# Reading a nanobody interface with a ribonuclease P protein

The target, the protein component of ribonuclease P from Cytophagales: MSAYRLPKSGRLRGQKKIQELFKRGSSFYLQPFRVVFLKTTGTEAGHQVLFSVSKRDFKKATSRNRIKRLMKEAYRLNQNHISSLPELQIAYIYTAKEWPDFSLIQEKLIESFGRLKQYVEKS

The starting nanobody: QVQLQESGGGLVQPGGSLRLSCAASGSSISYYVPGWYRQPPGKQREWVATITSKGTTLYADSVKGRFAISRDNAKNTVYLQMNDLKPEDTAVYYCNARTYDGSSWGQGTQVTVSS

The two are predicted to dock like this:
């Protein structure tokens, strides 16, 4: 068994890239996420993704880090679902007040991939 | 602790059909997001199809329109209907259930499409 890891090149980094994503990206809600995405020029080796948790509902950094880990793991296990799409920069922002479980995060992440396919294929 | 058992593989001519089954035991398949993967000869394992608890289905581009994933929660079983089979569909097919602590895999079932 050889699941693809989420390499450092697959993580969205850099203040300018992140600012550009939030300034120019398209977005949609799919509870418990706000999803922000932007097509890129295709110079990277795949999608670049970041995960965030709202400080408004989760004040402790340790709590936010646990939720981020659940989202990162769900993405790592399921990223093949969107590997055929043109290169994207994506942010997943957890905006719900409830503690998530992995099953919910995984299901909603997979459903967001369907929404991303729709947006990309229509444009 | 879900355990998975695939069945339904075999030899089929191009254009033929097969239905694979994945029986789950030890836990309800409803706690997981089940999927099918395949490993063609000499190649890496690749994703084929996924179904969510709401019934949303996703497919790899190479099988879309030809394969259909489904689930029967009462029988704790996931299915893959494979139609219009092609030689490039030849592979060992694996059922998978993804969990936080990792993935559970079946032992695989061989599908061979040969003229």
């Amino acid at each position: 068994m050889s699941a693809y890891r989420l390499p450092k090149s697959g993580r969205l980094r850099g203040q300018k890239k992140i600012q550009e994503l939030f300034k120019r990206g398209s977005s949609f809600y799919l509870q418990p996420f706000r999803v922000v995405f932007l097509k890129t020029t295709g110079t990277e080796a795949g999608h670049q993704v970041l995960f965030s948790v709202s400080k408004r509902d989760f004040k402790k950094a340790t709590s936010r880090n646990r939720i981020k880990r659940l989202m990162k793991e769900a993405y790592r296990l399921n990223q093949n679902h969107i590997s055929s799409l043109p290169e994207l920069q994506i942010a997943y922002i957890y905006t719900a007040k409830e503690w998530p479980d992995f099953s919910l995060i995984q299901e909603k992440l997979i459903e967001s991939f369907g929404r991303l396919k729709q947006y990309v294929e229509k444009s | 602790q879900v355990q998975l058992q695939e069945s339904g593989g075999g030899l089929v001519q191009p254009g033929g059909s097969l239905r694979l089954s994945c029986a789950a035991s030890g836990s309800s398949i409803s706690y997981y997001v089940p999927g099918w993967y395949r490993q063609p000869p000499g190649k890496q394992r690749e994703w084929v199809a996924t179904i969510t608890s709401k019934g949303t289905t996703l497919y790899a581009d190479s099988v879309k329109g030809r394969f259909a994933i489904s689930r029967d929660n009462a029988k704790n079983t996931v299915y893959l209907q494979m139609n219009d089979l092609k030689p490039e569909d030849t592979a060992v097919y694996y059922c998978n259930a993804r969990t936080y602590d990792g993935s559970s895999w079946g032992q695989g079932t061989q599908v061979t499409v040969s003229s």

The site is mostly helical, including target L70, L77, N78 and H81 and a stretch from F102 to E121, with Y4 contributing from a loop. Numbering is sequential along each chain. Substitutions are always in the binder, and each variant is compared with the working design, the best so far. All structures and outcomes here are computed, and none has been checked at the bench.

## 1. R98→L/T99→G

In CDR3, R98 rests against target L77 and hydrogen-bonds to N78, while T99 grazes L77 and F102. What happens with leucine and glycine here?

Predicted binding is sharply reduced, and no reliable pose emerges. Leucine cannot form the side-chain hydrogen bond and glycine may loosen the loop; either could be responsible.

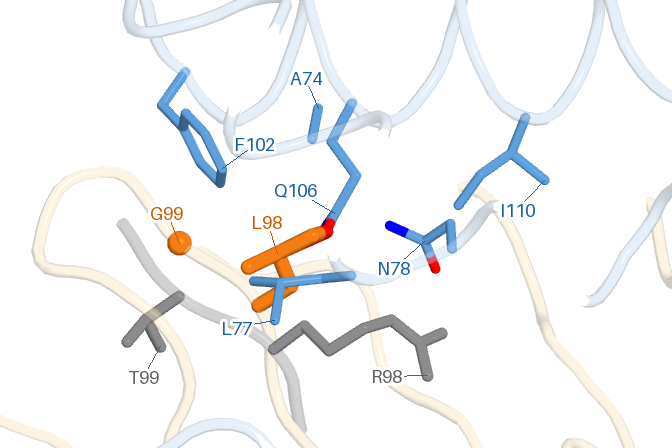
R98→L/T99→G near target L77, N78 and F102, with old side chains gray, new ones orange and target residues blue. These views use one predicted model apiece and draw its polar contacts as dashes; the text goes by what most predictions agree on, which may be fewer bonds.

## 2. Y100→F/S103→L

Binder Y100 lies against target L70 and F102, and binder S103 has no lasting contact. How do two more hydrophobic CDR3 residues fare?

Predicted binding is essentially unchanged, so the working design stays. F100 keeps both partners and adds target E73, and L103 reaches Y4, but binder R98 leaves L77. The tyrosine hydroxyl seems dispensable.

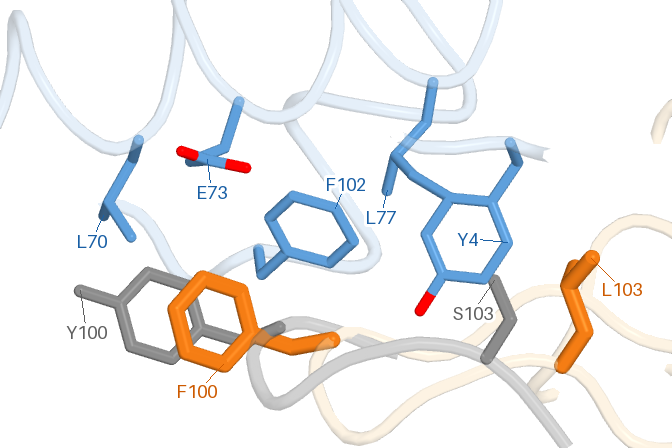
Y100→F/S103→L with target Y4, L70, E73 and F102.

## 3. R98→A/S103→F

Can a ring at the uninvolved binder position 103 make up for trimming R98, the partner of target L77 and N78?

This is a much poorer predicted binder, with no dependable placement. Alanine probably cannot reach those partners, though the phenylalanine may share the blame.

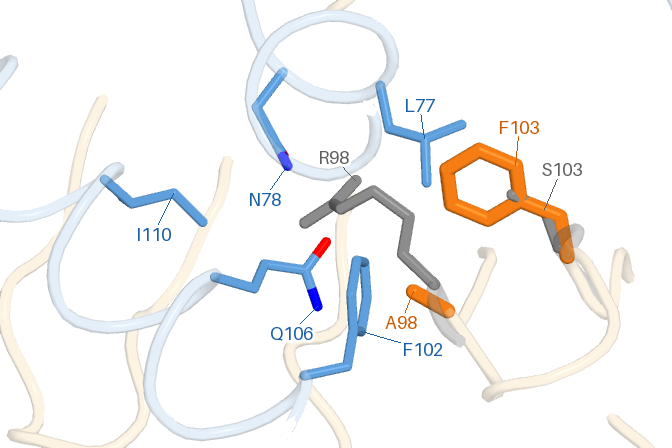
R98→A/S103→F overlaid on the earlier pose, near target L77, N78 and F102.

## 4. T50→S/S53→T

In CDR2, T50 touches target H81 and I110 and hydrogen-bonds to H81; S53 bonds to E107 through backbone and side chain. Does exchanging them matter?

Predicted binding is greatly reduced, and the pose becomes uncertain. Both hydroxyls survive, which suggests shape matters: position 50 loses a methyl group and 53 gains a branch.

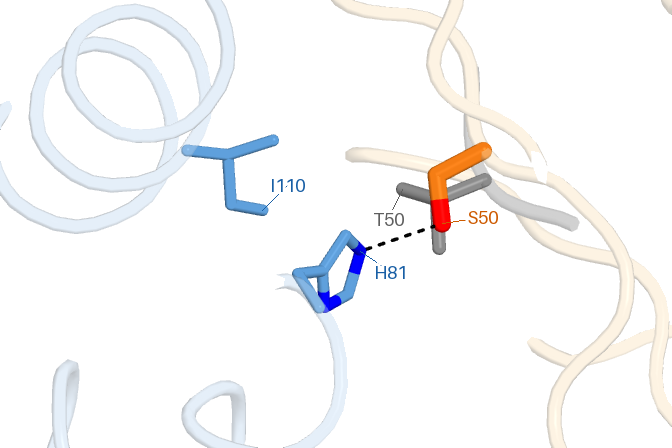
T50→S beside target H81 and I110.

## 5. Y100→W/S103→N

What follows from enlarging Y100, which touches target L70 and F102, while giving the contact-free binder S103 an amide?

The result is a far poorer predicted binder that cannot be placed reliably. Tryptophan may be too bulky here, although asparagine's effect is not separated.

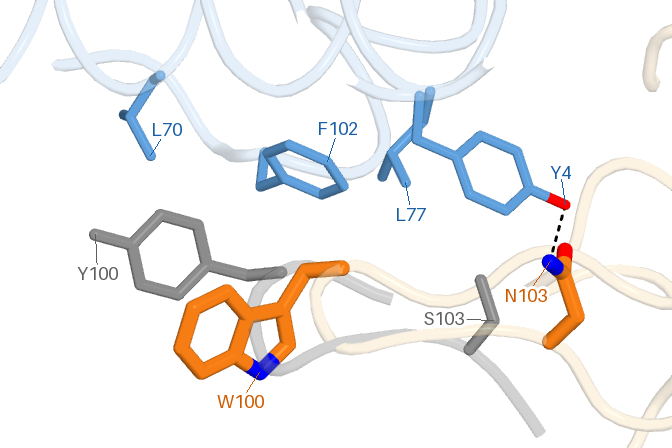
Y100→W/S103→N near target Y4, L70 and F102.

## 6. K54→R/L58→K

In CDR2, K54 sits near the like-charged target K108, and L58 nestles against H81, I110 and F113. How do arginine and lysine compare?

Predicted binding is reduced, and no clear pose is found. Arginine retains the positive charge, while lysine brings another to a largely hydrophobic patch, a plausible cost.

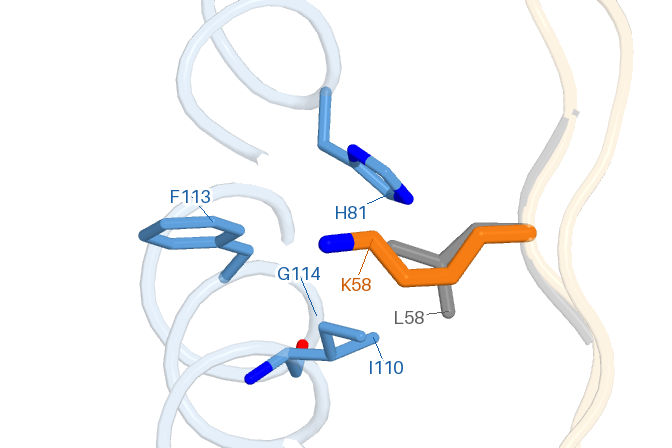
L58→K overlaid on the earlier pose, by target H81, I110 and F113.

## 7. T99→W

Binder T99 only brushes target L77 and F102. What does a large aromatic side chain do here?

On its own, it makes a much poorer predicted binder with no settled pose. Tryptophan may crowd the interface or distort CDR3.

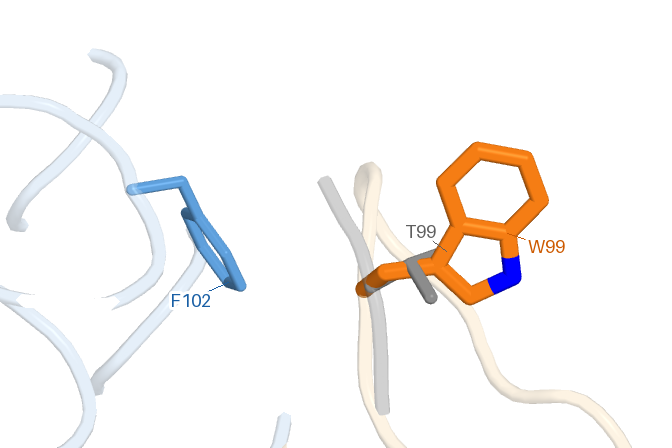
T99→W overlaid on the earlier pose, beside target F102.

## 8. K54→R/R98→A

K54 neighbors target K108, and R98 engages L77 and N78. What comes of pairing these two substitutions?

Predicted binding is again heavily reduced, leaving the pose unresolved. Every variant that shortens residue 98 so far fares badly, hinting that length matters, though none isolates it.

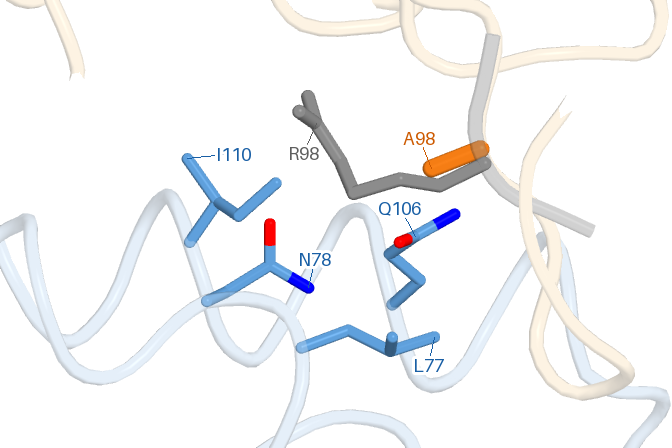
R98→A overlaid on the earlier pose, near target L77, N78 and Q106.

## 9. V33→I/L58→S

V33 in CDR1 meets target Q106, E107 and I110; L58 covers H81, I110 and F113. What if one grows and the other shrinks?

The variant is a far poorer predicted binder, lacking a trustworthy pose. Serine likely sacrifices hydrophobic contact, and isoleucine might also crowd the helix.

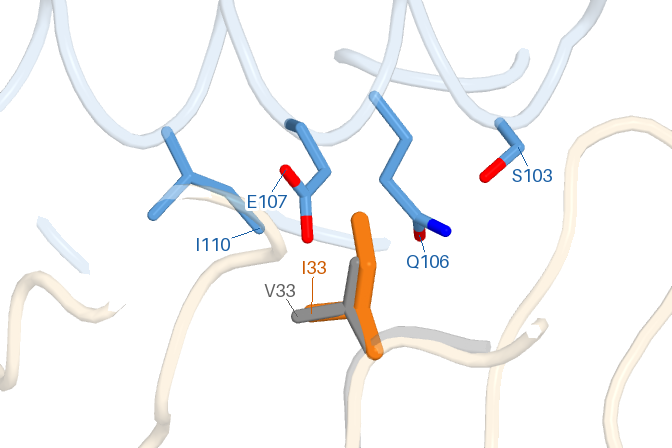
V33→I overlaid on the earlier pose, against target Q106, E107 and I110.

## 10. Y100→R

The ring of Y100 leans on target L70 and F102. How does a flexible, charged side chain compare?

Predicted binding is greatly improved, and this becomes the working design. R100 keeps F102. In CDR2, T52 gains a hydrogen bond to target E111 and K54 also touches it, while L58 leaves I110. Removing the ring may let the nanobody settle differently; the local contacts alone do not explain the gain.

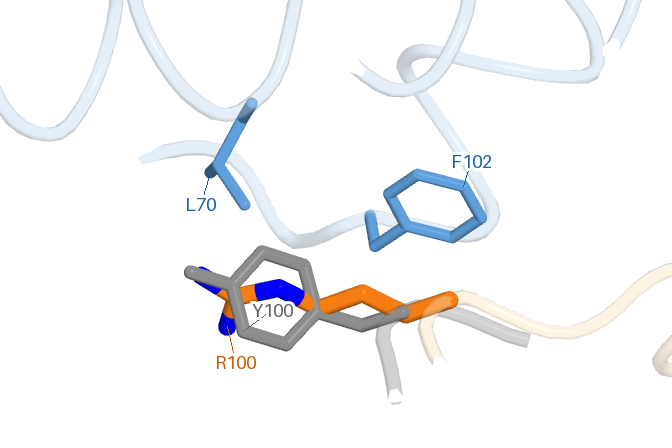
Y100→R with target L70 and F102.

## 11. Y31→L/V33→N

In CDR1, Y31 makes a backbone hydrogen bond to target S103, and V33 touches E107 and I110. What do leucine and asparagine bring?

They give a much poorer predicted binder. L31 has no stable contact, and N33 keeps only I110. Binder T52 loses target E111, and S53 loses its backbone bond to E107, suggesting that CDR1 helps position CDR2.

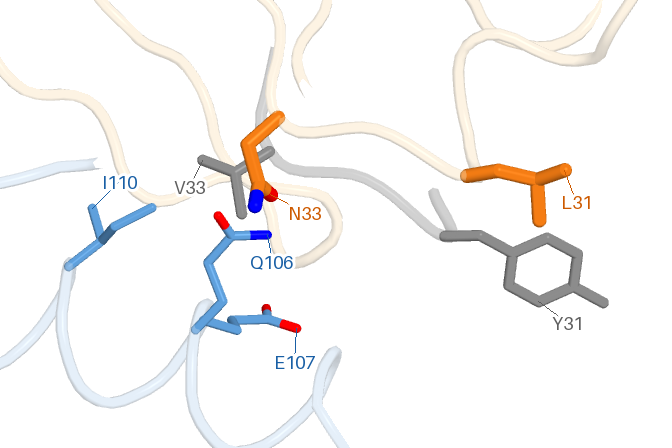
Y31→L/V33→N near target Q106, E107 and I110.

## 12. N96→D/R98→K

N96 has no persistent target contact. R98 touches target L77, hydrogen-bonds to N78 and now has a backbone bond to Q106. How does this CDR3 pair perform?

It yields a better predicted binder and is carried forward. K98 keeps L77 and Q106 but drops the N78 bond, and D96 remains out of contact. Framework W47 gains a hydrogen bond to target H81. A long, positive side chain may suffice at 98, but neither substitution can take sole credit.

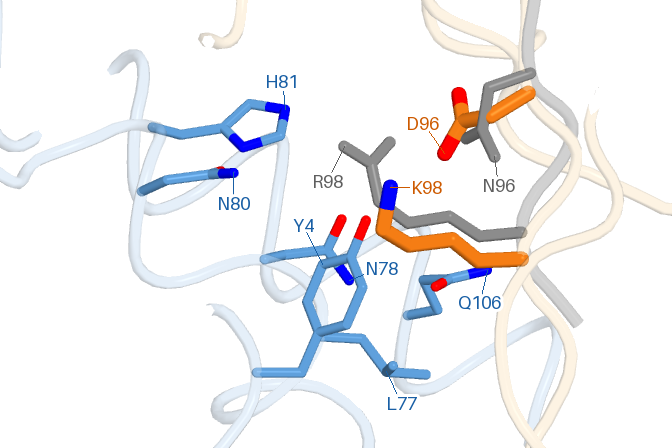
N96→D/R98→K with target Y4, L77, N78 and Q106.

## 13. L58→F

Binder L58 contacts target H81, I110, F113 and G114. Is a ring interchangeable with leucine here?

Predicted binding is strongly reduced. F58 loses F113, while binder T52 loses target E111 and Y59 loses its backbone bond to K117. The larger, stiffer side chain probably displaces CDR2.

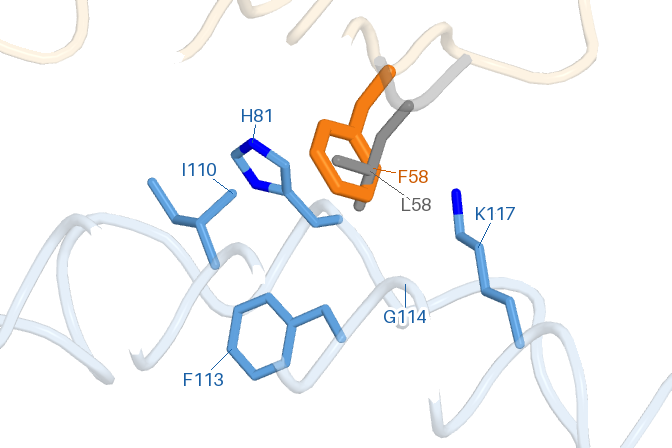
L58→F among target H81, I110, F113 and G114.

## 14. T50→V/S53→H

T50 touches target I110 and hydrogen-bonds to H81, and S53 bonds to E107. What happens when both hydroxyls go?

Predicted binding is improved, and both substitutions join the working design. V50 still touches H81 and I110, and H53 keeps the backbone bond. Binder T52 switches its hydrogen bond from target E111 to E107, which K54's backbone also engages, while V33 loses E107 and I110. Valine preserves threonine's branched shape, which may matter more than the hydroxyl, though histidine could contribute too.

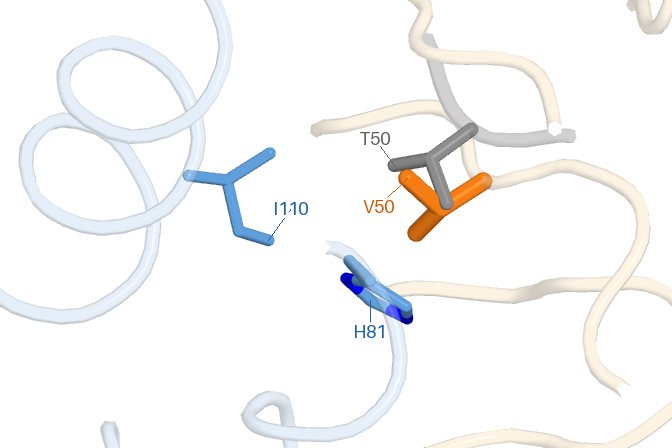
T50→V beside target H81 and I110.

## 15. R100→M

R100 now lies along target L70 and F102. What does removing its charge do?

Predicted binding holds about level, and arginine stays. M100 keeps both contacts and adds target E73, so the charge appears unnecessary.

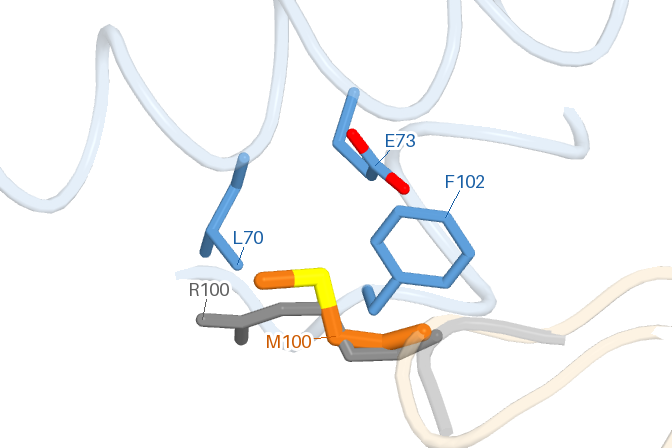
R100→M with target L70, E73 and F102.

## 16. Y59→H/R100→G

Y59 in CDR2 bonds through its backbone to target K117, and R100 touches L70 and F102. How do histidine and glycine fare?

Predicted binding is roughly unchanged, so neither is kept. H59 only skims K117 and G100 only skims F102, while framework W105 gains a hydrogen bond to target Y4. This supports the inference that shedding the ring at 100 matters more than arginine's own contacts.

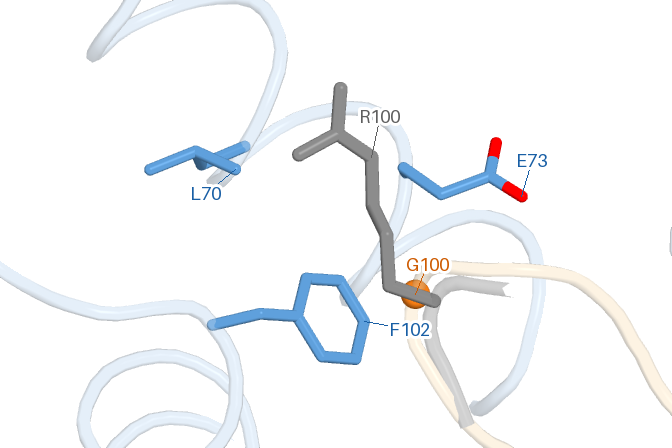
R100→G near target L70, E73 and F102.

## The resulting design

Variant 14 is the best overall. It carries T50→V/S53→H/N96→D/R98→K/Y100→R and is a far better predicted binder than the start, with a confidently modelled interface.

Its sequence: QVQLQESGGGLVQPGGSLRLSCAASGSSISYYVPGWYRQPPGKQREWVAVITHKGTTLYADSVKGRFAISRDNAKNTVYLQMNDLKPEDTAVYYCDAKTRDGSSWGQGTQVTVSS

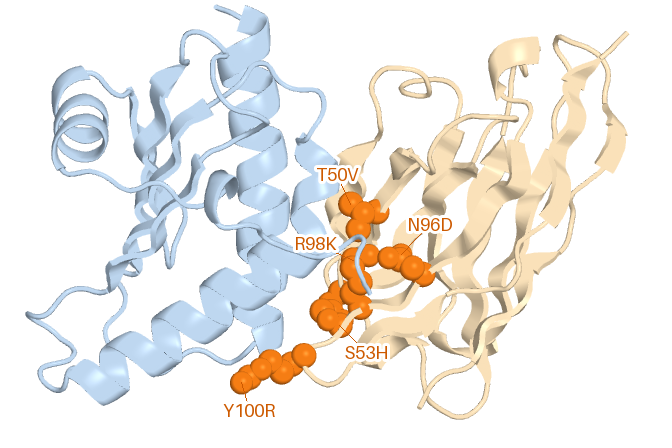
The final complex, with the target pale blue, the binder pale orange and side chains that differ from the start as orange spheres.

## What this target wants

The predictions favor compact hydrophobic side chains near target H81 and I110: valine at binder 50 and leucine at 58, with framework W47 alongside. CDR2 supplies hydrogen bonds, from T52 and the backbones of H53 and K54 to target E107, and from Y59's backbone to K117.

In CDR3, they favor a long, positive residue at 98 against target L77 and N78. In the final model, K98, D96 and framework W105 all meet target Y4. Position 100, beside target L70 and F102, does best without an aromatic ring and needs no charge.

The clearest things to avoid are tryptophan at 99 and phenylalanine at 58. Shortening 98, making 58 polar and altering Y31 or V33 also look unfavorable, although that evidence comes only from paired substitutions.